User: One histidine stands out on a helix of this target, because its ring can both hydrogen-bond and sit against greasy side chains. What is the target, and what is the starting binder?

Expert: The target is a GIY-YIG domain-containing protein from Bacilli, possibly one domain of a longer protein. The binder is a nanobody, a single antibody domain that reaches its target mainly through three loops, CDR1 to CDR3.

Target sequence: MIAMNPLIREKLLLLPELPGCYLMEDLSGNVISVGKAKRLKRRVHSYFTGMHHPKTAKLVSEISNFTFIVTSSNVDALILEMHLIKRYRPKFNRLLKDDISSHPD
Starting nanobody sequence: QVQLQESGGGLVQAGGSLRLSCAASGTTVSDNVAGWYRQAPGKEREFVATILTDGTTLYADSVKGRFTISRDNAKNTVYLQMNSLKPEDTAVYYCAVLRLGKHPPLYWGQGTQVTVSS

Computed backbone of the complex, before any changes:
């Protein structure tokens, strides 16, 4: 069992059950992943519980902090997420996107 | 250091209008994502509006058509024009800036009270 960062444990209690975006940060303060959620609390909590696909597990191992931003709907969260990904170019959004590639071949 | 100062709040009758301002220092609002949030007593802070760096605007469903977010880059200020105000809009309104590529990424102002009487 991997001990959860005390800062993360404390911040998880502050998450609302509202749509929005979250920004995962490493120890240096870099934004390493951006995501969206219909329910922020449920989605962000899921990163710190259970088993994960190897690439997600790697991301989780590097998380030292997070920030969240509420939006009015899942559609607005998607628009914001796309904007933030373009501006931050997060390491794990590029890695996960490359693996999931939009091409069907 | 980033500082956000809201102003323009007050008491207004239902159907009235107010314009909120958020003057920023220590960061450039047009280079970042800026927005407005509000918090009524005993409730969680809720989203109102956001303006993205490219000028795209997003609104809560409850304020669409009544509120308009904008910015004045020369004054480094974000605005919220609030029309057709309702008692349900009564809250403390907070300016927020998400600084792209900086840590910590999210900054809040101190808030300005808006009270809409019926």

Numbering runs straight along each chain shown, not by an antibody scheme. The histidine is the target's H83. Its helix also offers D76, I79, L80, L84, R87 and Y88. Beside it lie strand residues such as L23, E25, T67, I69 and V70, and loop residues such as G29 and S72. So the site mixes greasy patches with charged and polar edges.

User: How firmly should I take what you say about each replacement?

Expert: As expectation only: the structures and the outcomes alike come from computer prediction, not measurement, and real binding may differ. Each trial is compared with the reference, meaning the best design so far.

User: Trial 1 is L58F, in the binder's CDR2. Does a larger, aromatic side chain suit that spot?

Expert: It is expected to hurt badly, so the reference keeps L58. In the reference, L58 rests against the target's D76 and I79. With F58 the model finds no placement it trusts, so there are no new contacts to read. A likely reason is size: the flat ring is bulkier than leucine.

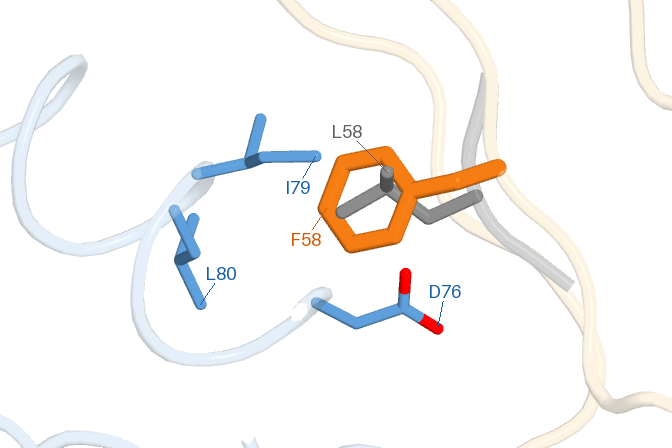
Binder replacement L58F beside target residues D76, I79 and L80, with the old side chain gray, the new one orange and the target blue. Only one of the repeated predictions is pictured each time, with dashes for its possible hydrogen bonds; a bond that most other predictions lack is treated as absent in the text.

User: Trial 2 moves to CDR3 with L100Y. What does tyrosine do there?

Expert: The variant ranks far lower, and L100 stays. That leucine lies against the target's R87 and Y88, a greasy contact at a partly charged spot. Y100 leaves the model without a dependable pose. Tyrosine is larger and carries a polar hydroxyl, and the pocket may have no room for that ring.

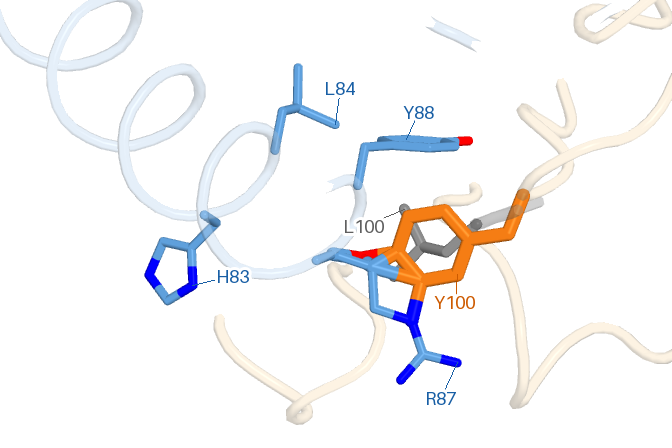
Binder replacement L100Y near target residues H83, L84, R87 and Y88.

User: Trial 3 returns to CDR2 with L58Y. The target's D76 is close by, so could a hydroxyl find a partner?

Expert: The modelled interface deteriorates sharply, and the reference is unchanged. L58 touches D76 and I79, whereas Y58 has no reliable placement. Any appeal of a hydroxyl near D76 doesn't rescue the design. Since F58 fares just as poorly, the bulk of an aromatic ring is the simplest shared explanation.

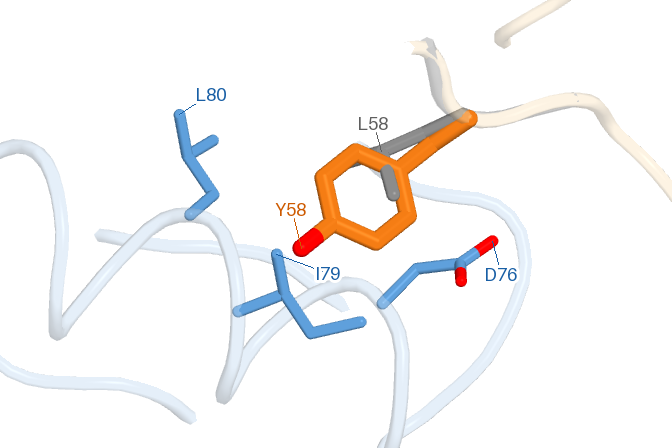
Binder replacement L58Y, laid onto the earlier design's pose, with target residues D76, I79 and L80.

User: Trial 4 is R99M in CDR3, which trades a positive charge for a greasy chain. What follows?

Expert: It is predicted to bind much more weakly, so R99 remains. The listed contact of R99 is a hydrogen bond from its backbone to the target's Y88, and in principle methionine has the same backbone to offer. M99 nevertheless leaves the pose uncertain. The contacts don't explain the size of the drop; loss of the charge may matter, but that is a guess.

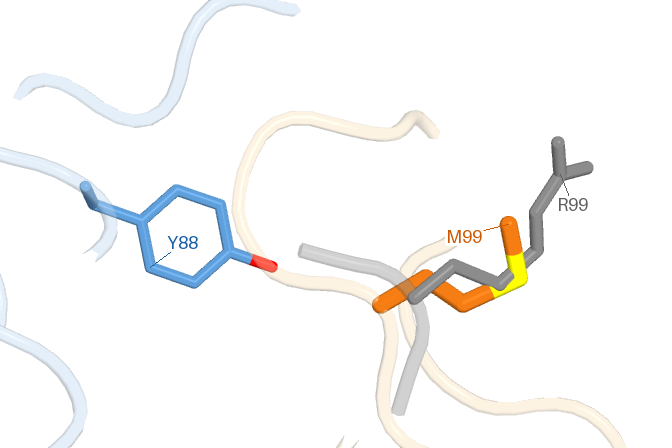
Binder replacement R99M, laid onto the earlier design's pose, with target residue Y88.

User: Trial 5 is L52G, in CDR2 and facing the histidine we began with. Does that side chain matter?

Expert: The variant ranks plainly lower, and L52 is kept. L52 packs against the target's H83. G52 has no side chain to do this, and the model no longer settles on a confident arrangement. The likely cost is lost greasy contact, perhaps with added looseness in the loop, since glycine is the most flexible residue.

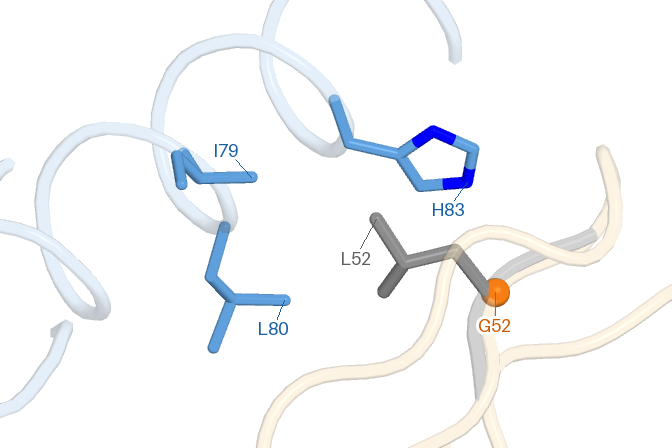
Binder replacement L52G, laid onto the earlier design's pose, with target residues I79, L80 and H83.

User: Trial 6 is H103K, in CDR3. Lysine is positively charged and the target's E25 is negative, so how does it do?

Expert: It is expected to hurt badly, and H103 stays in the reference. The histidine does two jobs: it hydrogen-bonds to the target's E25 and lies against G29. K103 has no trusted pose, despite the opposite charge on E25. One inference is that charge alone cannot replace a compact ring that also covers G29.

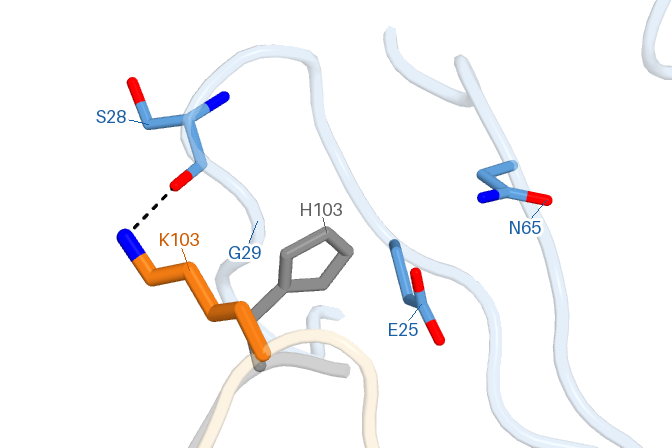
Binder replacement H103K near target residues E25, S28, G29 and N65.

User: Trial 7 is L52I, a subtle change of shape at the CDR2 position opposite H83. Does it register?

Expert: Yes, it is expected to help, and I52 is carried forward into the reference. L52 touches only the target's H83, while I52 touches both L80 and H83. Elsewhere, the binder's V33 now meets L80, G101 gains a backbone hydrogen bond to Y88, and K102 reaches G29. There are losses too: L98 leaves L84, H103 loses its hydrogen bond to E25, and P105 leaves E25. With shifts in both directions, the contacts don't settle the cause, though a medium-sized greasy side chain plainly suits this surface.

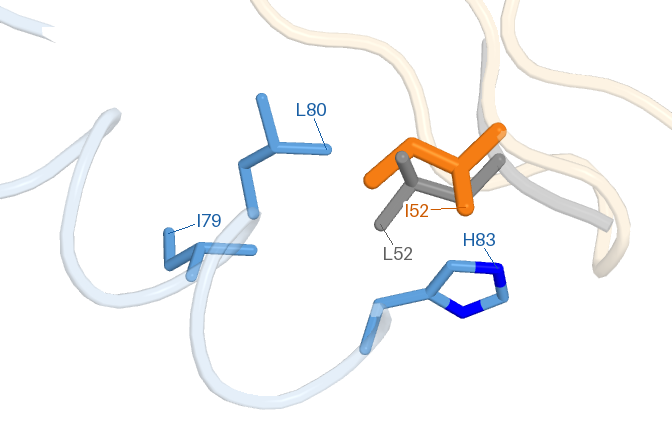
Binder replacement L52I near target residues I79, L80 and H83.

User: With I52 in the reference, trial 8 is G101S, in CDR3. What does a small hydroxyl-bearing side chain change?

Expert: The modelled interface improves again, and S101 joins I52 in the reference. The backbone hydrogen bond from position 101 to the target's Y88 is the same before and after. The gains are next door: L100 makes a backbone hydrogen bond to R87, and H103 recovers its hydrogen bond to E25. Serine is less flexible than glycine, so it may help hold the loop in shape without adding much bulk.

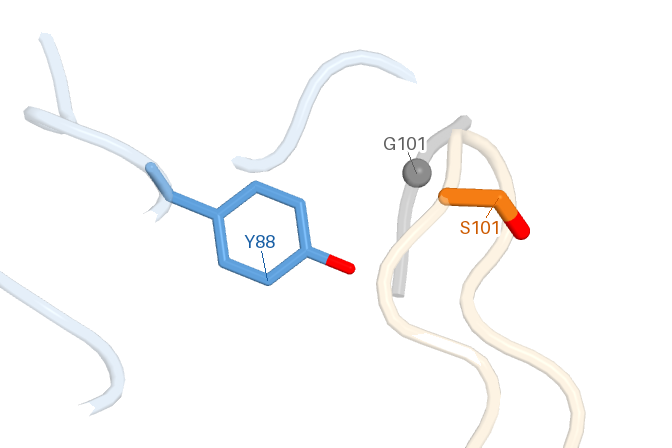
Binder replacement G101S near target residue Y88.

User: Trial 9 is Y59L, at the edge of CDR2. Is the aromatic ring needed?

Expert: The prediction is about level, so the change is not carried forward and Y59 stays. Y59 makes a backbone hydrogen bond to the target's S72. In the variant that bond is gone, and L59 only grazes S72 and D76. The ring itself has no listed target contact, which may be why its removal costs little. This looks like a tolerant edge position.

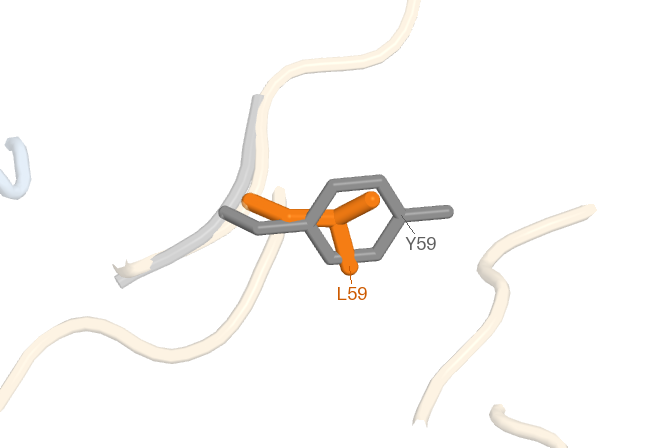
Binder replacement Y59L, with no target residue close enough to be drawn.

User: Trial 10 is I52M, back opposite H83. Methionine is longer, so does extra reach pay?

Expert: It is predicted to bind more weakly, and I52 is retained. The count of neighbours suggests otherwise: I52 touches the target's L80 and H83, and M52 adds I79. T53 also gains a hydrogen bond to R87, while L98 gains contact with L23 and L84. Against that, V33 loses L80, and the backbone hydrogen bonds from L100 to R87 and from S101 to Y88 disappear. Methionine's long, flexible chain may fit here only at the expense of the neighbouring loops.

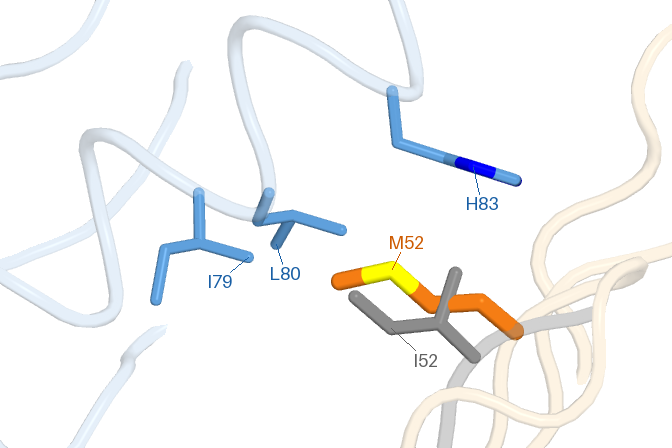
Binder replacement I52M near target residues I79, L80 and H83.

User: Trial 11 is P105D, near the end of CDR3. It replaces a rigid, greasy residue with a charged one. How does that rank?

Expert: It ranks higher, and D105 is carried forward, so the reference now holds I52, S101 and D105. In the previous reference, P105 has no steady target contact; D105 merely brushes the target's T67. The neighbouring P104 also loses its contact with E25. Contacts therefore don't account for the gain. A polar side chain may simply be more at home on this exposed edge.

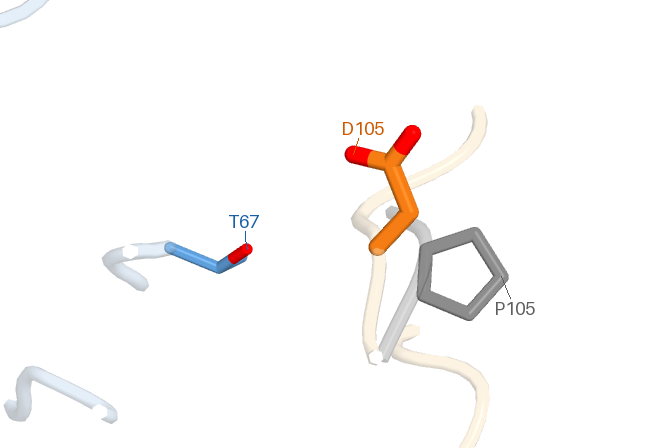
Binder replacement P105D near target residue T67.

User: Trial 12 is L100F, in CDR3. It has an aromatic ring but no hydroxyl. Is that any different from tyrosine?

Expert: No, the modelled interface deteriorates severely, and L100 stays. In the current reference, L100 makes a backbone hydrogen bond to the target's R87 and lies against R87 and Y88. F100 gives no pose worth trusting. As Y100 fares equally badly, the hydroxyl is not the only problem; ring size is the more likely one.

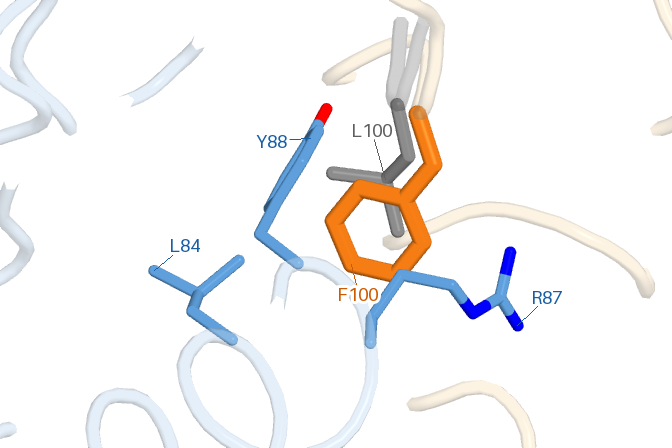
Binder replacement L100F near target residues L84, R87 and Y88.

User: Trial 13 is I52L, which puts the original leucine back opposite H83, now alongside S101 and D105. Does that undo anything?

Expert: The two rank about equally, so nothing is adopted and I52 remains. I52 touches the target's L80 and H83, whereas L52 touches H83 alone. Losing the L80 contact carries no clear predicted cost here. The advantage of isoleucine thus seems to depend on the rest of the loop, and either residue serves in this setting.

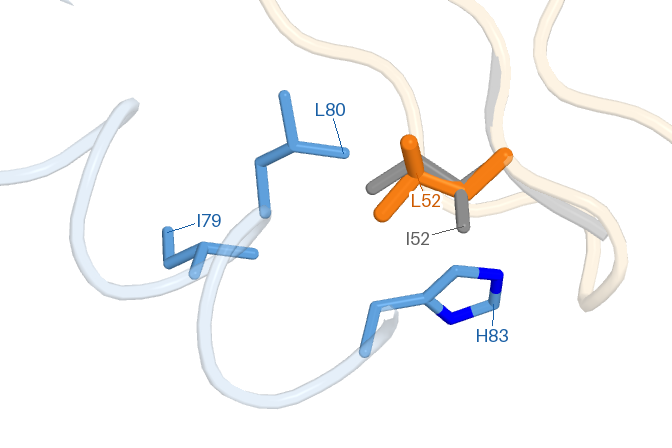
Binder replacement I52L near target residues I79, L80 and H83.

User: Trial 14 is L100V, a smaller greasy side chain at the CDR3 position that faces R87 and Y88. Does the trim work?

Expert: It is expected to hurt badly, and the reference is unchanged. V100 still packs against the target's R87 and Y88 and even adds L84, but the backbone hydrogen bond to R87 is lost. H103 also gives up its hydrogen bond to E25, while P104 gains contact with E25. Valine is shorter than leucine and branches nearer the backbone, which may shift the loop enough to break those polar links.

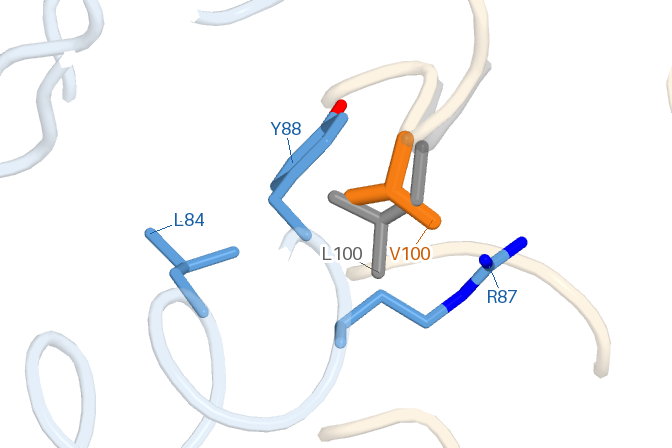
Binder replacement L100V near target residues L84, R87 and Y88.

User: Trial 15 is L98M, deeper in CDR3. Both side chains are greasy, so is the swap harmless?

Expert: Far from it: the variant ranks much lower, and L98 is kept. L98 packs against the target's I69, and M98 covers both L23 and I69. Yet H103 again loses its hydrogen bond to E25 as P104 moves onto E25. Methionine's greater flexibility may disturb the loop, though the contacts alone don't explain so large a fall.

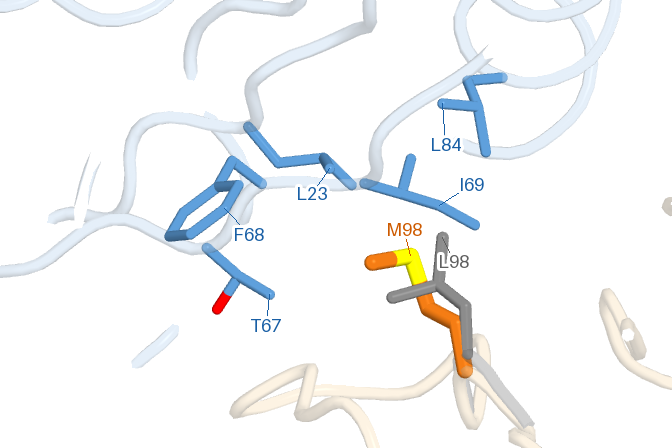
Binder replacement L98M near target residues L23, T67, I69 and L84.

User: Trial 16 is V33Q, in CDR1. It puts a polar side chain where there was a greasy one. What happens?

Expert: It is predicted to bind much more weakly, and V33 stays. V33 rests on the target's L80. Q33 instead packs against I69 and V70, and its side chain hydrogen-bonds to the backbone of V70, but the whole binder sits differently on the target. A polar side chain is a poor match for greasy L80, which may be why the original pose is abandoned.

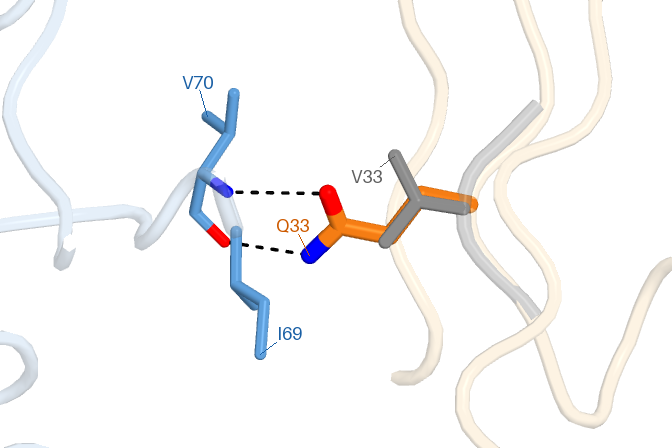
Binder replacement V33Q, with the old binder laid onto the new pose, near target residues I69 and V70.

User: Trial 17 is D105R, which reverses the charge at the end of CDR3. Does the sign matter?

Expert: Apparently not, as there is no real predicted change, and D105 is retained. Both D105 and R105 only skim the target's T67. The binder's D54 gains a hydrogen bond to H83, without a visible benefit in rank. That both charges do equally well suggests that being polar matters more here than pairing with a particular target charge.

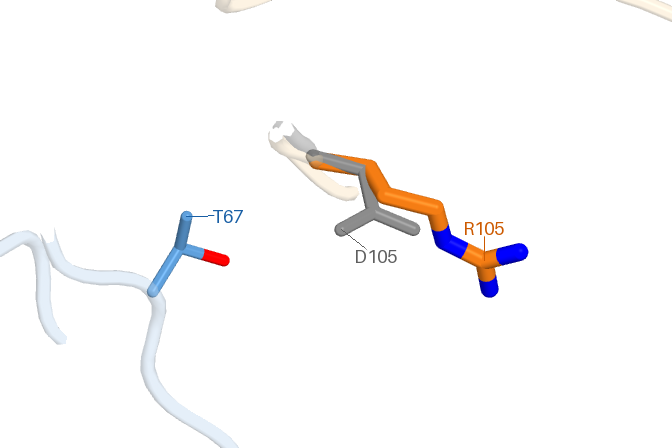
Binder replacement D105R near target residue T67.

User: Trial 18 is L100I. Isoleucine has the same atoms as leucine in a different arrangement, so can it stand in?

Expert: The modelled interface deteriorates greatly, and L100 holds its place. I100 touches the target's L84, R87 and Y88, one more residue than leucine does. But the backbone hydrogen bond to R87 is lost, as is the one from H103 to E25, and P104 shifts onto E25. This is the pattern seen with valine, so branching close to the backbone is a reasonable suspect.

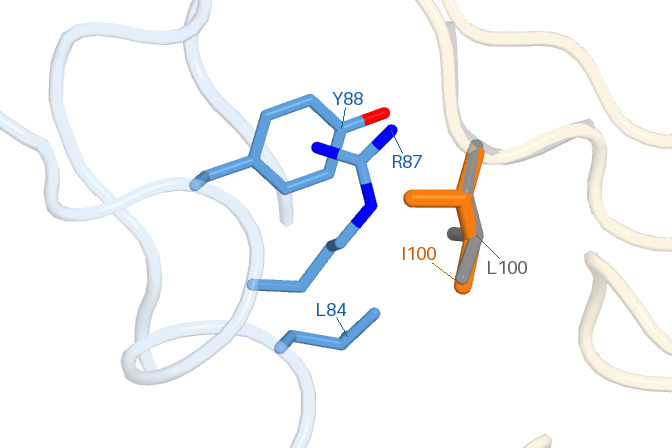
Binder replacement L100I near target residues L84, R87 and Y88.

User: Trial 19 is S101F, in CDR3. Can an aromatic side chain replace the serine?

Expert: It ranks lower, by a plain margin, and S101 stays. F101 keeps the backbone hydrogen bond to the target's Y88, but L100 next to it loses its own backbone hydrogen bond to R87. The bulk of phenylalanine probably strains the tight loop that serine tolerates.

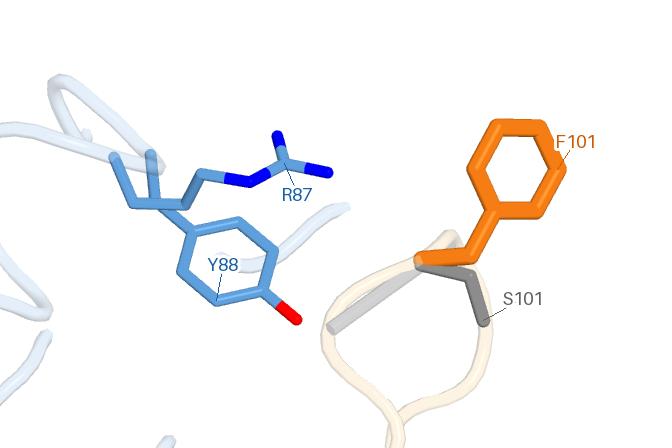
Binder replacement S101F near target residues R87 and Y88.

User: Which design stands at the end, and how does it compare with the start?

Expert: The best design is the reference carrying L52I, G101S and P105D together. It is predicted to rank far above the starting nanobody, with a confident modelled interface.

Final nanobody sequence: QVQLQESGGGLVQAGGSLRLSCAASGTTVSDNVAGWYRQAPGKEREFVATIITDGTTLYADSVKGRFTISRDNAKNTVYLQMNSLKPEDTAVYYCAVLRLSKHPDLYWGQGTQVTVSS

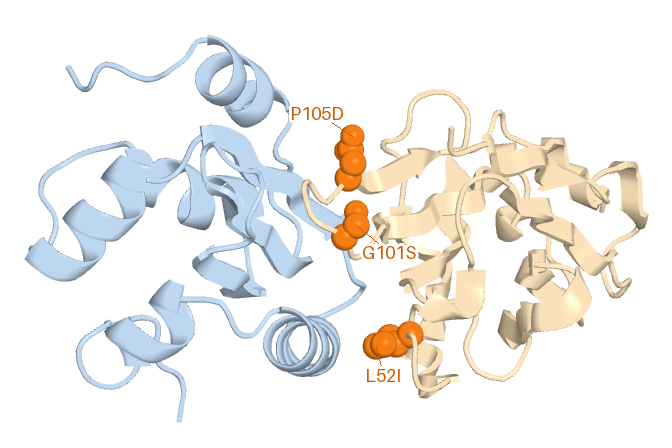
The whole final complex, with the target pale blue, the binder pale orange, and the side chains that differ from the start shown as orange spheres.

User: So what does this target want from a binder?

Expert: The predictions favor a greasy core with a well-shaped CDR3 around it. Position 100 is the strictest: leucine is preferred against the target's R87 and Y88, and tyrosine, phenylalanine, valine and isoleucine all fall far behind. Position 58 favors leucine against D76 and I79, and aromatic rings are best avoided. Position 52, facing L80 and H83, wants a medium-sized greasy side chain. Isoleucine beats leucine in the starting design but only matches it later, while glycine and methionine rank lower.

V33 against L80 and L98 against I69 are also worth keeping, though only glutamine and methionine, respectively, are tried in their place. H103 suits E25 and G29 better than lysine does. R99 should stay too, although the reason is unclear. At position 101, small serine is favored over both glycine and bulky phenylalanine, which fits a loop whose backbone bonds to R87 and Y88.

The edges are more forgiving. Position 59 accepts tyrosine or leucine, and position 105 favors a charged residue of either sign over proline. Y37 and F47, which meet V70 and its neighbours, are never varied, so their importance rests on modelled contacts alone.

The broader lesson is that more contacts do not guarantee a better predicted binder. M52, V100, I100 and M98 each touch an extra target residue, yet all rank lower, and each loses hydrogen bonds elsewhere in the interface.